# Substitutions in a nanobody directed at ribosomal protein eL30

The target is large ribosomal subunit protein eL30 from flowering plants (Mesangiospermae), possibly a single domain of it: MVAAKKTKKTHESINNRLALVMKSGKYTLGYKTVLKSLRSSKGKLIIIANNCPPLRKSEIEYYAMLAKVGVHHYNGNNVDLGTACGKYYRVCCLSIVDPGDSDIIKTLPGDQ

The starting binder is a nanobody (VHH): QLQLVESGGGLVQAGGSMRLSCAASGTFSIIAMGWHRQAPGKQRELVARIASRATYYDDSVKGRFTISRDNTKNTVYLQMNSLKVEDTAVYYCAAVVEEYTGGDPKDKEYWGQGTQVTVSS

Modelled complex:
Amino acid sequence: MVAAKKTKKTHESINNRLALVMKSGKYTLGYKTVLKSLRSSKGKLIIIANNCPPLRKSEIEYYAMLAKVGVHHYNGNNVDLGTACGKYYRVCCLSIVDPGDSDIIKTLPGDQ
Amino acid sequence: QLQLVESGGGLVQAGGSMRLSCAASGTFSIIAMGWHRQAPGKQRELVARIASRATYYDDSVKGRFTISRDNTKNTVYLQMNSLKVEDTAVYYCAAVVEEYTGGDPKDKEYWGQGTQVTVSS
């Protein structure tokens, strides 16, 4: 019971920080462009929806580890993550290239 | 087919409040709902959207509008407070349904007919 309340409050905090990145920062959405951002050393933080296909998730995690880039596992599906980004389509993963005015990277350096 | 019925629009003075409702009819798997608006001479814009674990608000309405959903009634609400003349527009309800046609799931967006909101000074 307590975990559900913390999860909702954490989602609102993360969602607000994501919205600020979308407004003021630089980012890429989707599997292929997330991998490109890691190969080119441009991604600073990766966020993965909880229904990202397991093989894609594992590949992203591997490249993020090699690039020493944190990965945050979003507590919501690709509809929730897309909505948080202000998109009317699903987002399975994203890369933050420049957080802009958002403190999301310092607040969410990546989880284990 | 999914039908969306909006209600609650009308005329209100600046600084006032209004609540829009949108009920979805039928047995559908609705994965997100939201509100768009279109002012005269402008393009339709997303106002607010709600999914199971996330909400989104346009900057122009953040802090003044609240979107909520009653899943038992398949109804989405938009509580609009501190209304301004620039909020005058036709407000459209939208719902996204995940449909399985031919084996592959597809998202399909459904729209209401719209409800007029007029804010007078």

The site on the target centres on a helix bearing Val79, Asp80 and Thr83, and on the following loop from Gly86 to Arg90. In the starting model, the binder's CDR2 loop lies across this helix and CDR1 touches target Val79. Binder Glu98 and Asp107, in CDR3, form salt bridges with target Arg90, while framework Asp59 pairs with target Lys23. Residues are numbered sequentially along each chain, not by an antibody scheme.

All structures here are predictions, and the effect of each substitution is inferred from the modelled interface rather than measured. Each variant is made from, and compared with, the best design so far, called the baseline.

(1) Arg49Ile, in CDR2, is predicted to boost binding and becomes the baseline. The arginine rests against target Thr83 and Tyr88, and isoleucine keeps these contacts while adding Gly86 and Lys87. Its neighbours adjust: binder Tyr56 trades target Thr83 for Ala19 and Cys85, binder Val96 meets target Tyr88, and binder Ala51 leaves target Asp80. A compact hydrophobic side chain seems to fit the junction of helix and loop better than a long, charged one.

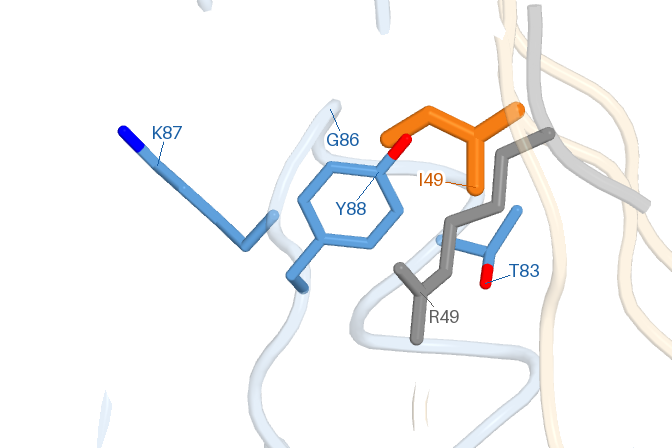
Arg49Ile beside target Thr83, Gly86, Lys87 and Tyr88, with the old side chain in gray, the new one in orange and target residues in blue. Each close-up shows one of several predicted models, with close polar atoms joined by dashes; the text goes by what most predictions agree on, which may be fewer bonds.

(2) Asp107Glu, in CDR3, ranks far worse than the baseline. Either acid forms a salt bridge with target Arg90, and the only contact lost lies elsewhere, between binder Ala54 and target Ala84. The extra methylene may disturb the loop's geometry, but the contacts do not explain so large a penalty.

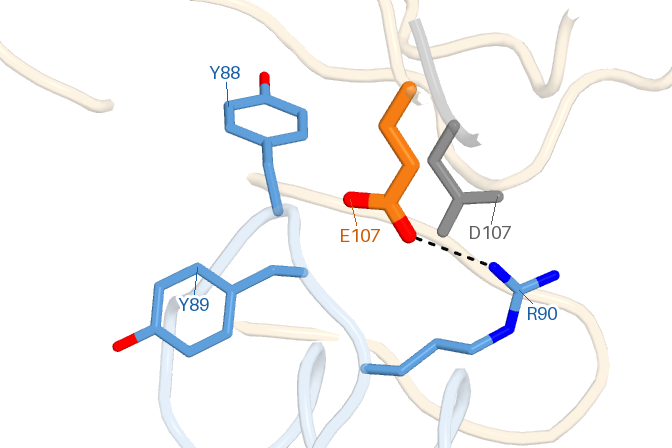
Asp107Glu with target Tyr88, Tyr89 and Arg90.

(3) Ala32Asn, in CDR1, is computed to be about neutral and is not kept. Alanine only grazes target Val79 and Thr83, whereas asparagine lies against target Tyr88 and hydrogen-bonds to its backbone. The cost of removing water from the amide may cancel what the new bond provides.

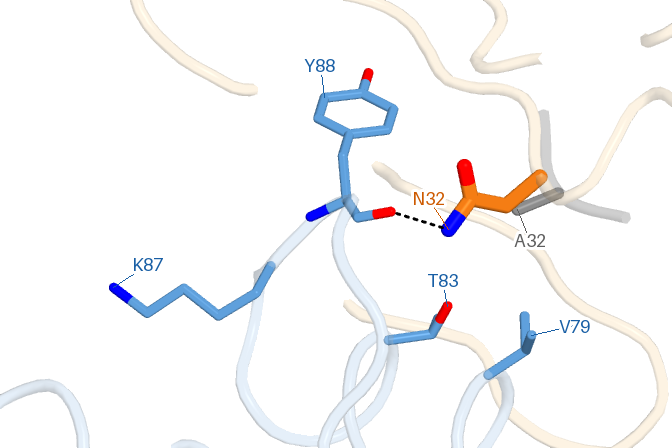
Ala32Asn with target Val79, Thr83, Lys87 and Tyr88.

(4) Arg53Asn, in CDR2, underperforms in silico. Asparagine preserves the packing against target His11 and Asp80 and the backbone hydrogen bond to Asp80. Its side chain, however, bonds to target Asp80, where arginine bonds to target Asn75. The exchange suggests that arginine's reach to Asn75 is worth more than a further bond to the aspartate.

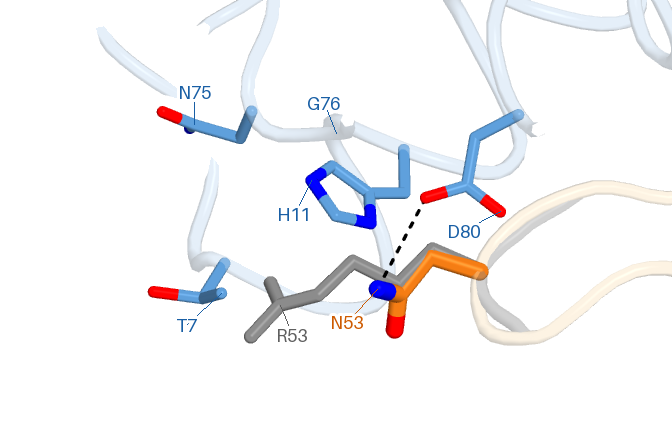
Arg53Asn with target His11, Asn75 and Asp80.

(5) Arg53His is strongly disfavored by the calculation. Histidine stays against target His11 and Asp80, with backbone hydrogen bonds to both, but like asparagine it gives up the bond to target Asn75. Binder Ala54 also parts from target Ala84. The shared loss points again to Asn75, although it does not explain why histidine fares worse than asparagine.

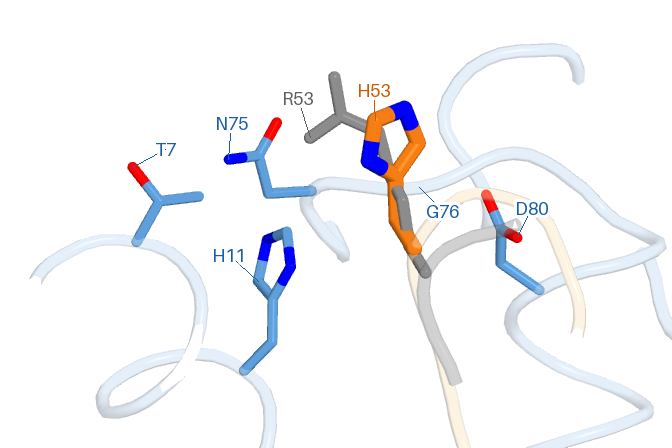
Arg53His with target His11, Asn75 and Asp80.

(6) Ala54Trp, in CDR2, is predicted to diminish binding sharply. The alanine methyl nestles against target Asp80, Thr83 and Ala84 on the face of the helix. With tryptophan, the binder cannot be placed reliably, so no new contacts can be described. The likely cause is too little room for an indole ring.

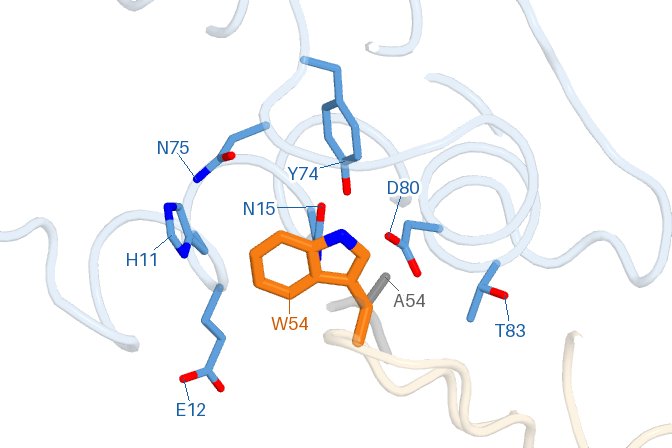
Ala54Trp with target His11, Asn15, Tyr74, Asp80 and Thr83.

(7) Gly34Asp, in CDR1, ranks far worse. Glycine sits at the very edge of contact with target Tyr88, and the aspartate variant yields no trustworthy model of the complex. A carboxylate here would plausibly be shielded from water beside the aromatic ring, without a positive partner to compensate.

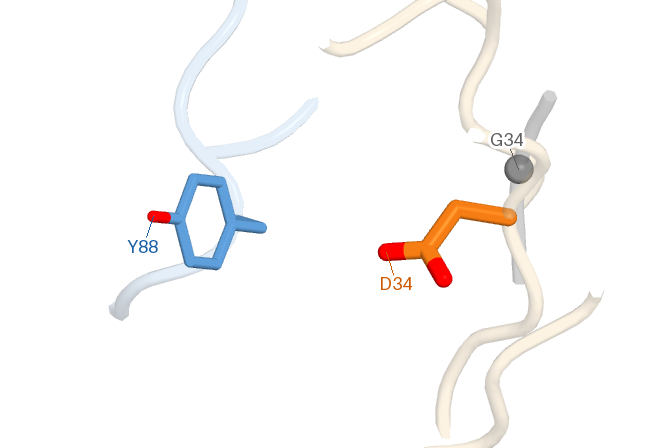
Gly34Asp with target Tyr88.

(8) Ala54Lys is computed to be highly unfavorable. As with tryptophan, the close fit of alanine against target Asp80, Thr83 and Ala84 gives way to an uncertain binding mode. Lysine could in principle pair with Asp80, but the failure of two chemically different large residues suggests that size matters most here.

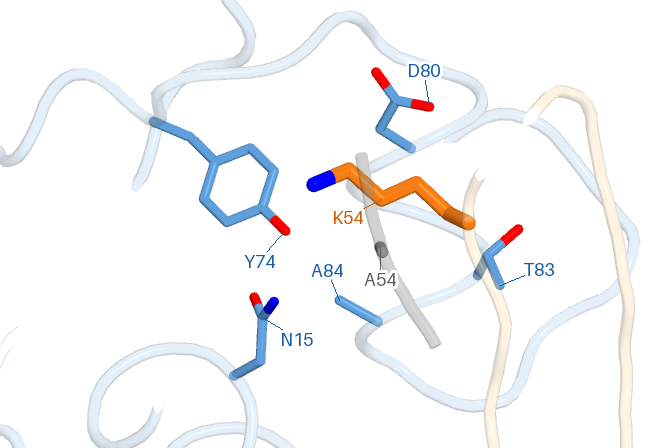
Ala54Lys with target Asn15, Tyr74, Asp80, Thr83 and Ala84.

(9) Ile31Leu, in CDR1, outperforms the baseline in silico and is carried forward. Both isomers pack against target Val79, so the contacts alone do not account for the gain. Moving the branch point one carbon away from the backbone may let the side chain meet the valine more comfortably.

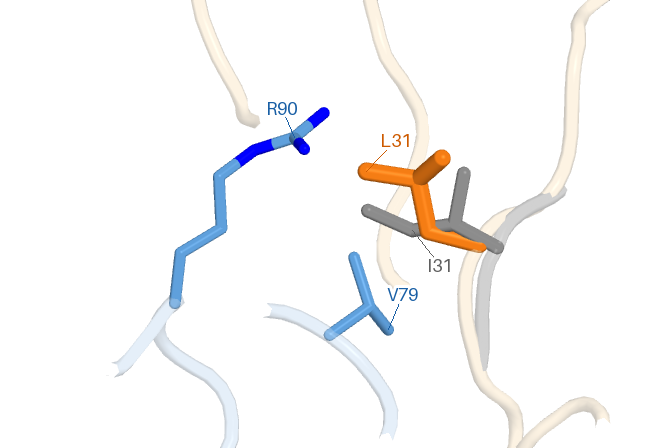
Ile31Leu with target Val79 and Arg90.

(10) Tyr56Ser, in CDR2, is predicted to diminish binding greatly. The tyrosine spans target Ala19, Lys23, Cys85 and Gly86, joining two segments that are distant in sequence, whereas serine merely brushes target Thr83 and Gly86. The backbone hydrogen bond from binder Tyr57 to target Lys23 also disappears. A new backbone bond between binder Gly34 and target Tyr88 apparently cannot make up for the missing ring.

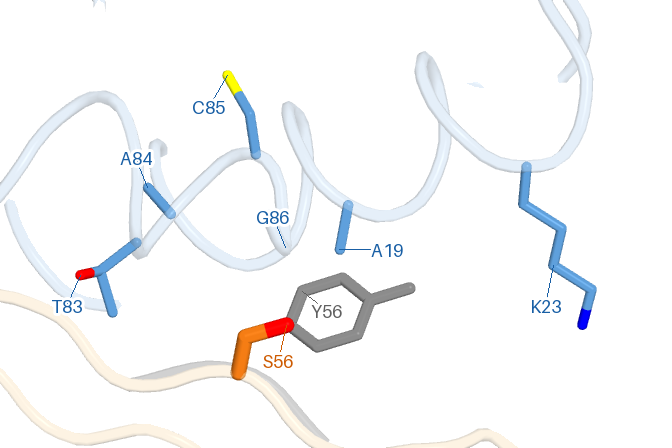
Tyr56Ser with target Ala19, Lys23, Thr83, Cys85 and Gly86.

(11) Gly34Phe is disfavored by the calculation. Phenylalanine packs against target Tyr88, which glycine scarcely reaches, and binder Arg53 gains a hydrogen bond to the backbone of target Asn75. Binder Val96, however, loses its own contact with that tyrosine, so the ring may simply displace useful packing. Together with the aspartate result, this suggests that position 34 has little space for a side chain.

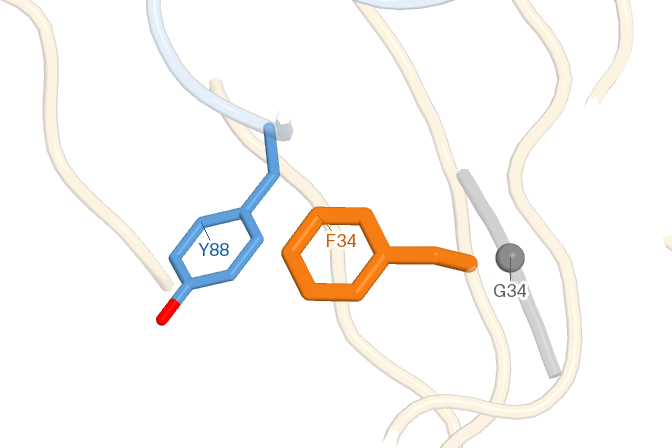
Gly34Phe with target Tyr88.

(12) Tyr57Trp, in CDR2, leaves the ranking essentially unchanged, and tyrosine is retained. Both residues hydrogen-bond to target Lys23 through their backbone. That interaction does not involve the ring, which probably explains why one aromatic residue can stand in for the other.

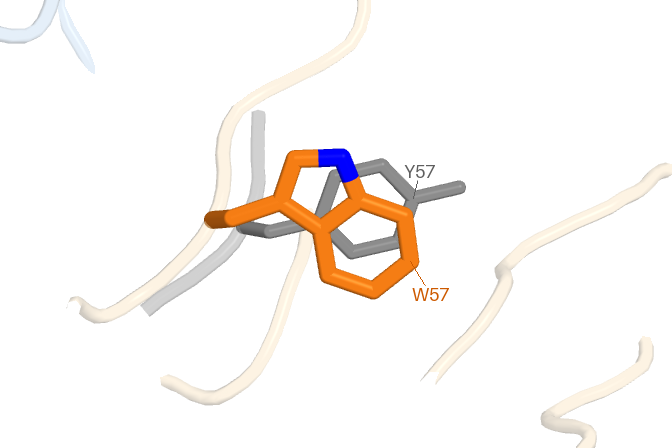
Tyr57Trp, with no target residue near enough to be drawn.

(13) Glu109Leu, in CDR3, is computed to be favorable and joins the baseline. Glutamate makes only glancing contact with target Tyr88, while leucine packs against it. The gain plausibly comes from replacing a charge with nonpolar surface beside the ring. Unlike phenylalanine at position 34, this leucine adds to the binder's existing packing around the tyrosine without displacing any.

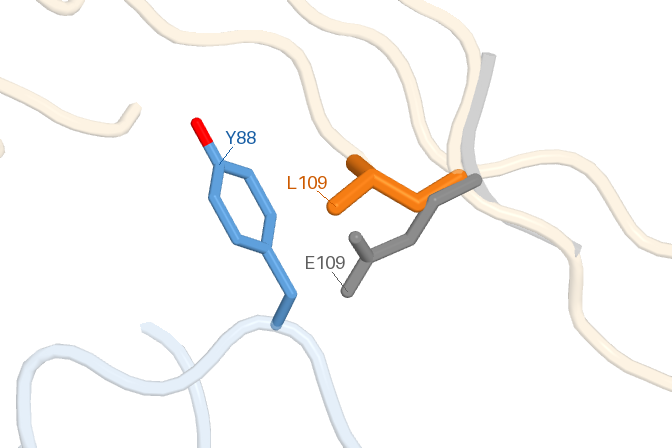
Glu109Leu with target Tyr88.

(14) Ile49Arg, which restores the starting residue, ranks far worse. Arginine hydrogen-bonds to target Thr83 and still lies against Thr83 and Tyr88, but it lacks isoleucine's contacts with target Gly86 and Lys87. Binder Tyr56 separates from target Lys23 and Cys85, and binder Tyr57 loses its backbone bond to that lysine. Although binder Leu46 now meets target Tyr88, the pattern suggests that isoleucine helps seat the neighbouring stretch of CDR2.

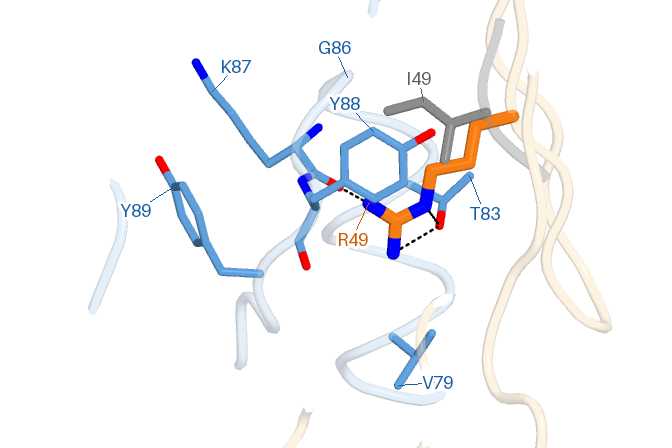
Ile49Arg with target Thr83, Gly86, Lys87 and Tyr88.

(15) Ala51Val, in CDR2, underperforms severely in silico. Alanine lies directly against target Thr83, and with valine the prediction settles on no dependable arrangement of the two proteins. Even two added methyl groups may be enough to hold CDR2 away from the helix.

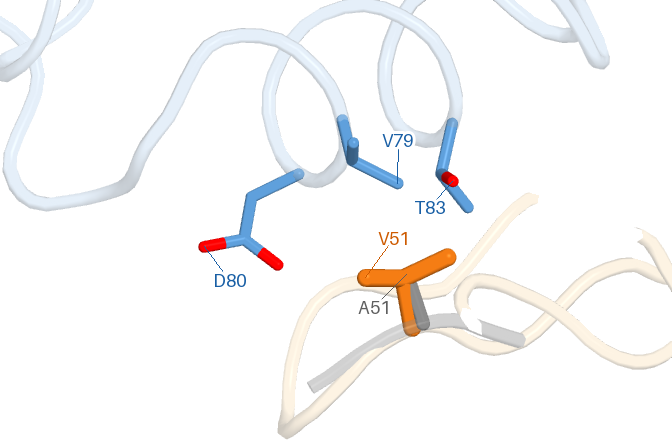
Ala51Val with target Val79, Asp80 and Thr83.

(16) Tyr56Thr ranks worse than the baseline. Tyrosine's packing against target Ala19, Lys23, Cys85 and Gly86 is replaced by faint contact with Ala19, Thr83, Ala84 and Gly86. Binder Ala94 picks up target Tyr88, but the backbone bond between binder Tyr57 and target Lys23 is lost again. Serine and threonine both offer a hydroxyl, so tyrosine's advantage probably lies in the size and reach of its ring.

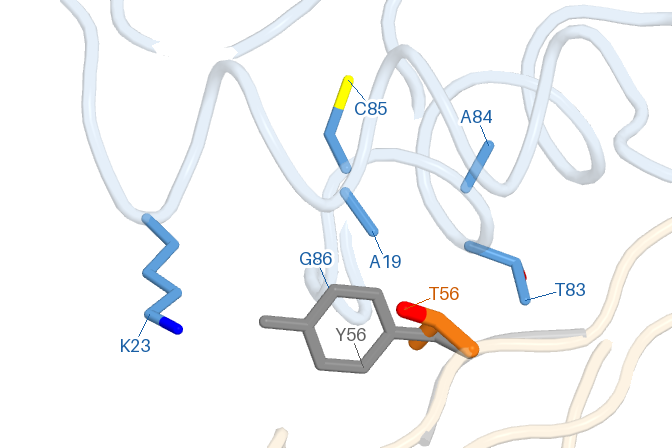
Tyr56Thr with target Ala19, Lys23, Thr83, Ala84, Cys85 and Gly86.

(17) Ile49Lys is heavily disfavored by the calculation. Lysine keeps contact with target Thr83 and hydrogen-bonds to the backbone of target Lys87, but it forfeits isoleucine's packing along Gly86, Lys87 and Tyr88. As with arginine, binder Tyr56 loses target Lys23 and Cys85, and binder Tyr57 loses its bond to target Lys23. For both cationic residues, a hydrogen bond appears to be a poor trade for a close hydrophobic fit.

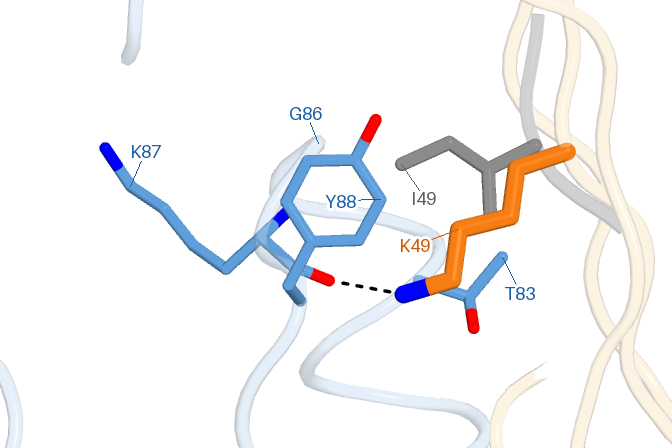
Ile49Lys with target Thr83, Gly86, Lys87 and Tyr88.

(18) Asp107Tyr is predicted to diminish binding. The salt bridge with target Arg90 is replaced by packing against the same residue. Elsewhere, binder Arg53 gains a backbone hydrogen bond to target His11, while binder Tyr57 loses its own to target Lys23. Loss of the charge pair may contribute, but glutamate keeps that pair and still fares badly, so aspartate's short length probably matters too.

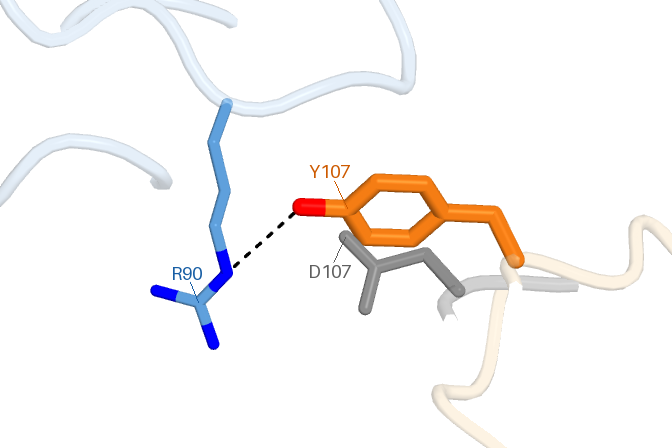
Asp107Tyr with target Arg90.

(19) Ala54His is computed to be very unfavorable. Histidine packs against target His11, Tyr74 and Asp80, and hydrogen-bonds to target Asn15, Tyr74 and the backbone of Asn75. Binder Leu46 also reaches target Gly86. Yet alanine's contacts with target Thr83 and Ala84 vanish, binder Ser52 and Arg53 lose their backbone bonds to target Asp80, and Arg53 no longer packs there. The larger residue seems to win its new contacts by prying CDR2 off the helix, consistent with the tryptophan and lysine results.

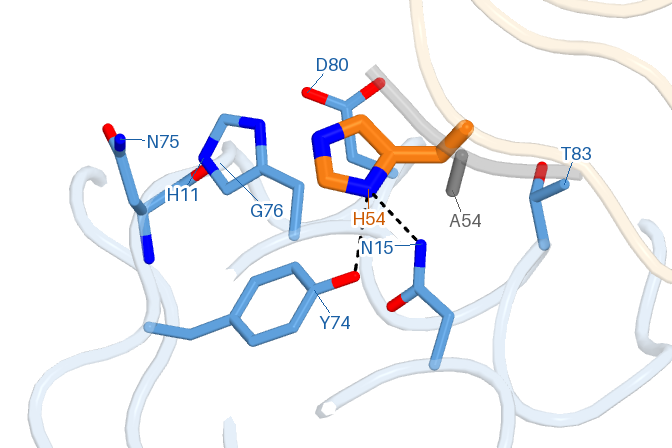
Ala54His with target His11, Asn15, Tyr74, Asn75, Asp80 and Thr83.

The best design overall is Ile31Leu + Arg49Ile + Glu109Leu, which ranks far better than the starting nanobody and has a confidently predicted interface. Its sequence is: QLQLVESGGGLVQAGGSMRLSCAASGTFSILAMGWHRQAPGKQRELVAIIASRATYYDDSVKGRFTISRDNTKNTVYLQMNSLKVEDTAVYYCAAVVEEYTGGDPKDKLYWGQGTQVTVSS

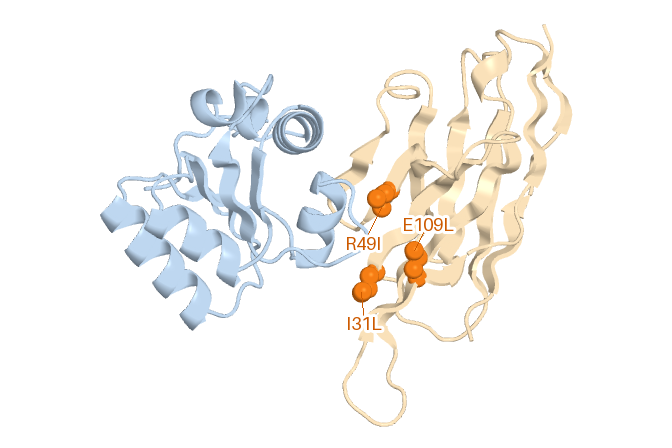
The final complex, with the target in pale blue, the binder in pale orange and the side chains of Ile31Leu + Arg49Ile + Glu109Leu as orange spheres.

Taken together, the predictions favor a binder whose CDR2 lies tight against the target helix. Alanines at binder positions 51 and 54 appear to allow this approach, with the backbone of Ser52 and Arg53 bonding to target Asp80. Arginine is preferred at position 53, where it reaches target Asn75, and tyrosine at position 56, where it links target Ala19 and Lys23 with Cys85 and Gly86. Binder position 57 acts through its backbone and accepts either tyrosine or tryptophan.

Around this core, the calculation favors aliphatic side chains on the binder: Leu31 against target Val79, Ile49 across target Thr83 and Gly86 to Tyr88, and Leu109 against that same tyrosine. Binder His36 and Val96 also surround the ring, and glycine is preferred beside it at position 34. Among the polar contacts, aspartate is the favored residue at binder position 107, opposite target Arg90. The final model also pairs binder Glu98, Asp59 and Lys62 with target Arg90, Lys23 and Asn16 respectively, although no variant tests these positions.

The predictions disfavor added bulk at binder positions 34, 51 and 54, long cationic residues at 49, shorter replacements at 53 and 56, and larger ones at 107, even with the charge preserved. In these models, new contacts tend to help when they leave the existing fit of CDR2 and the packing around target Tyr88 intact.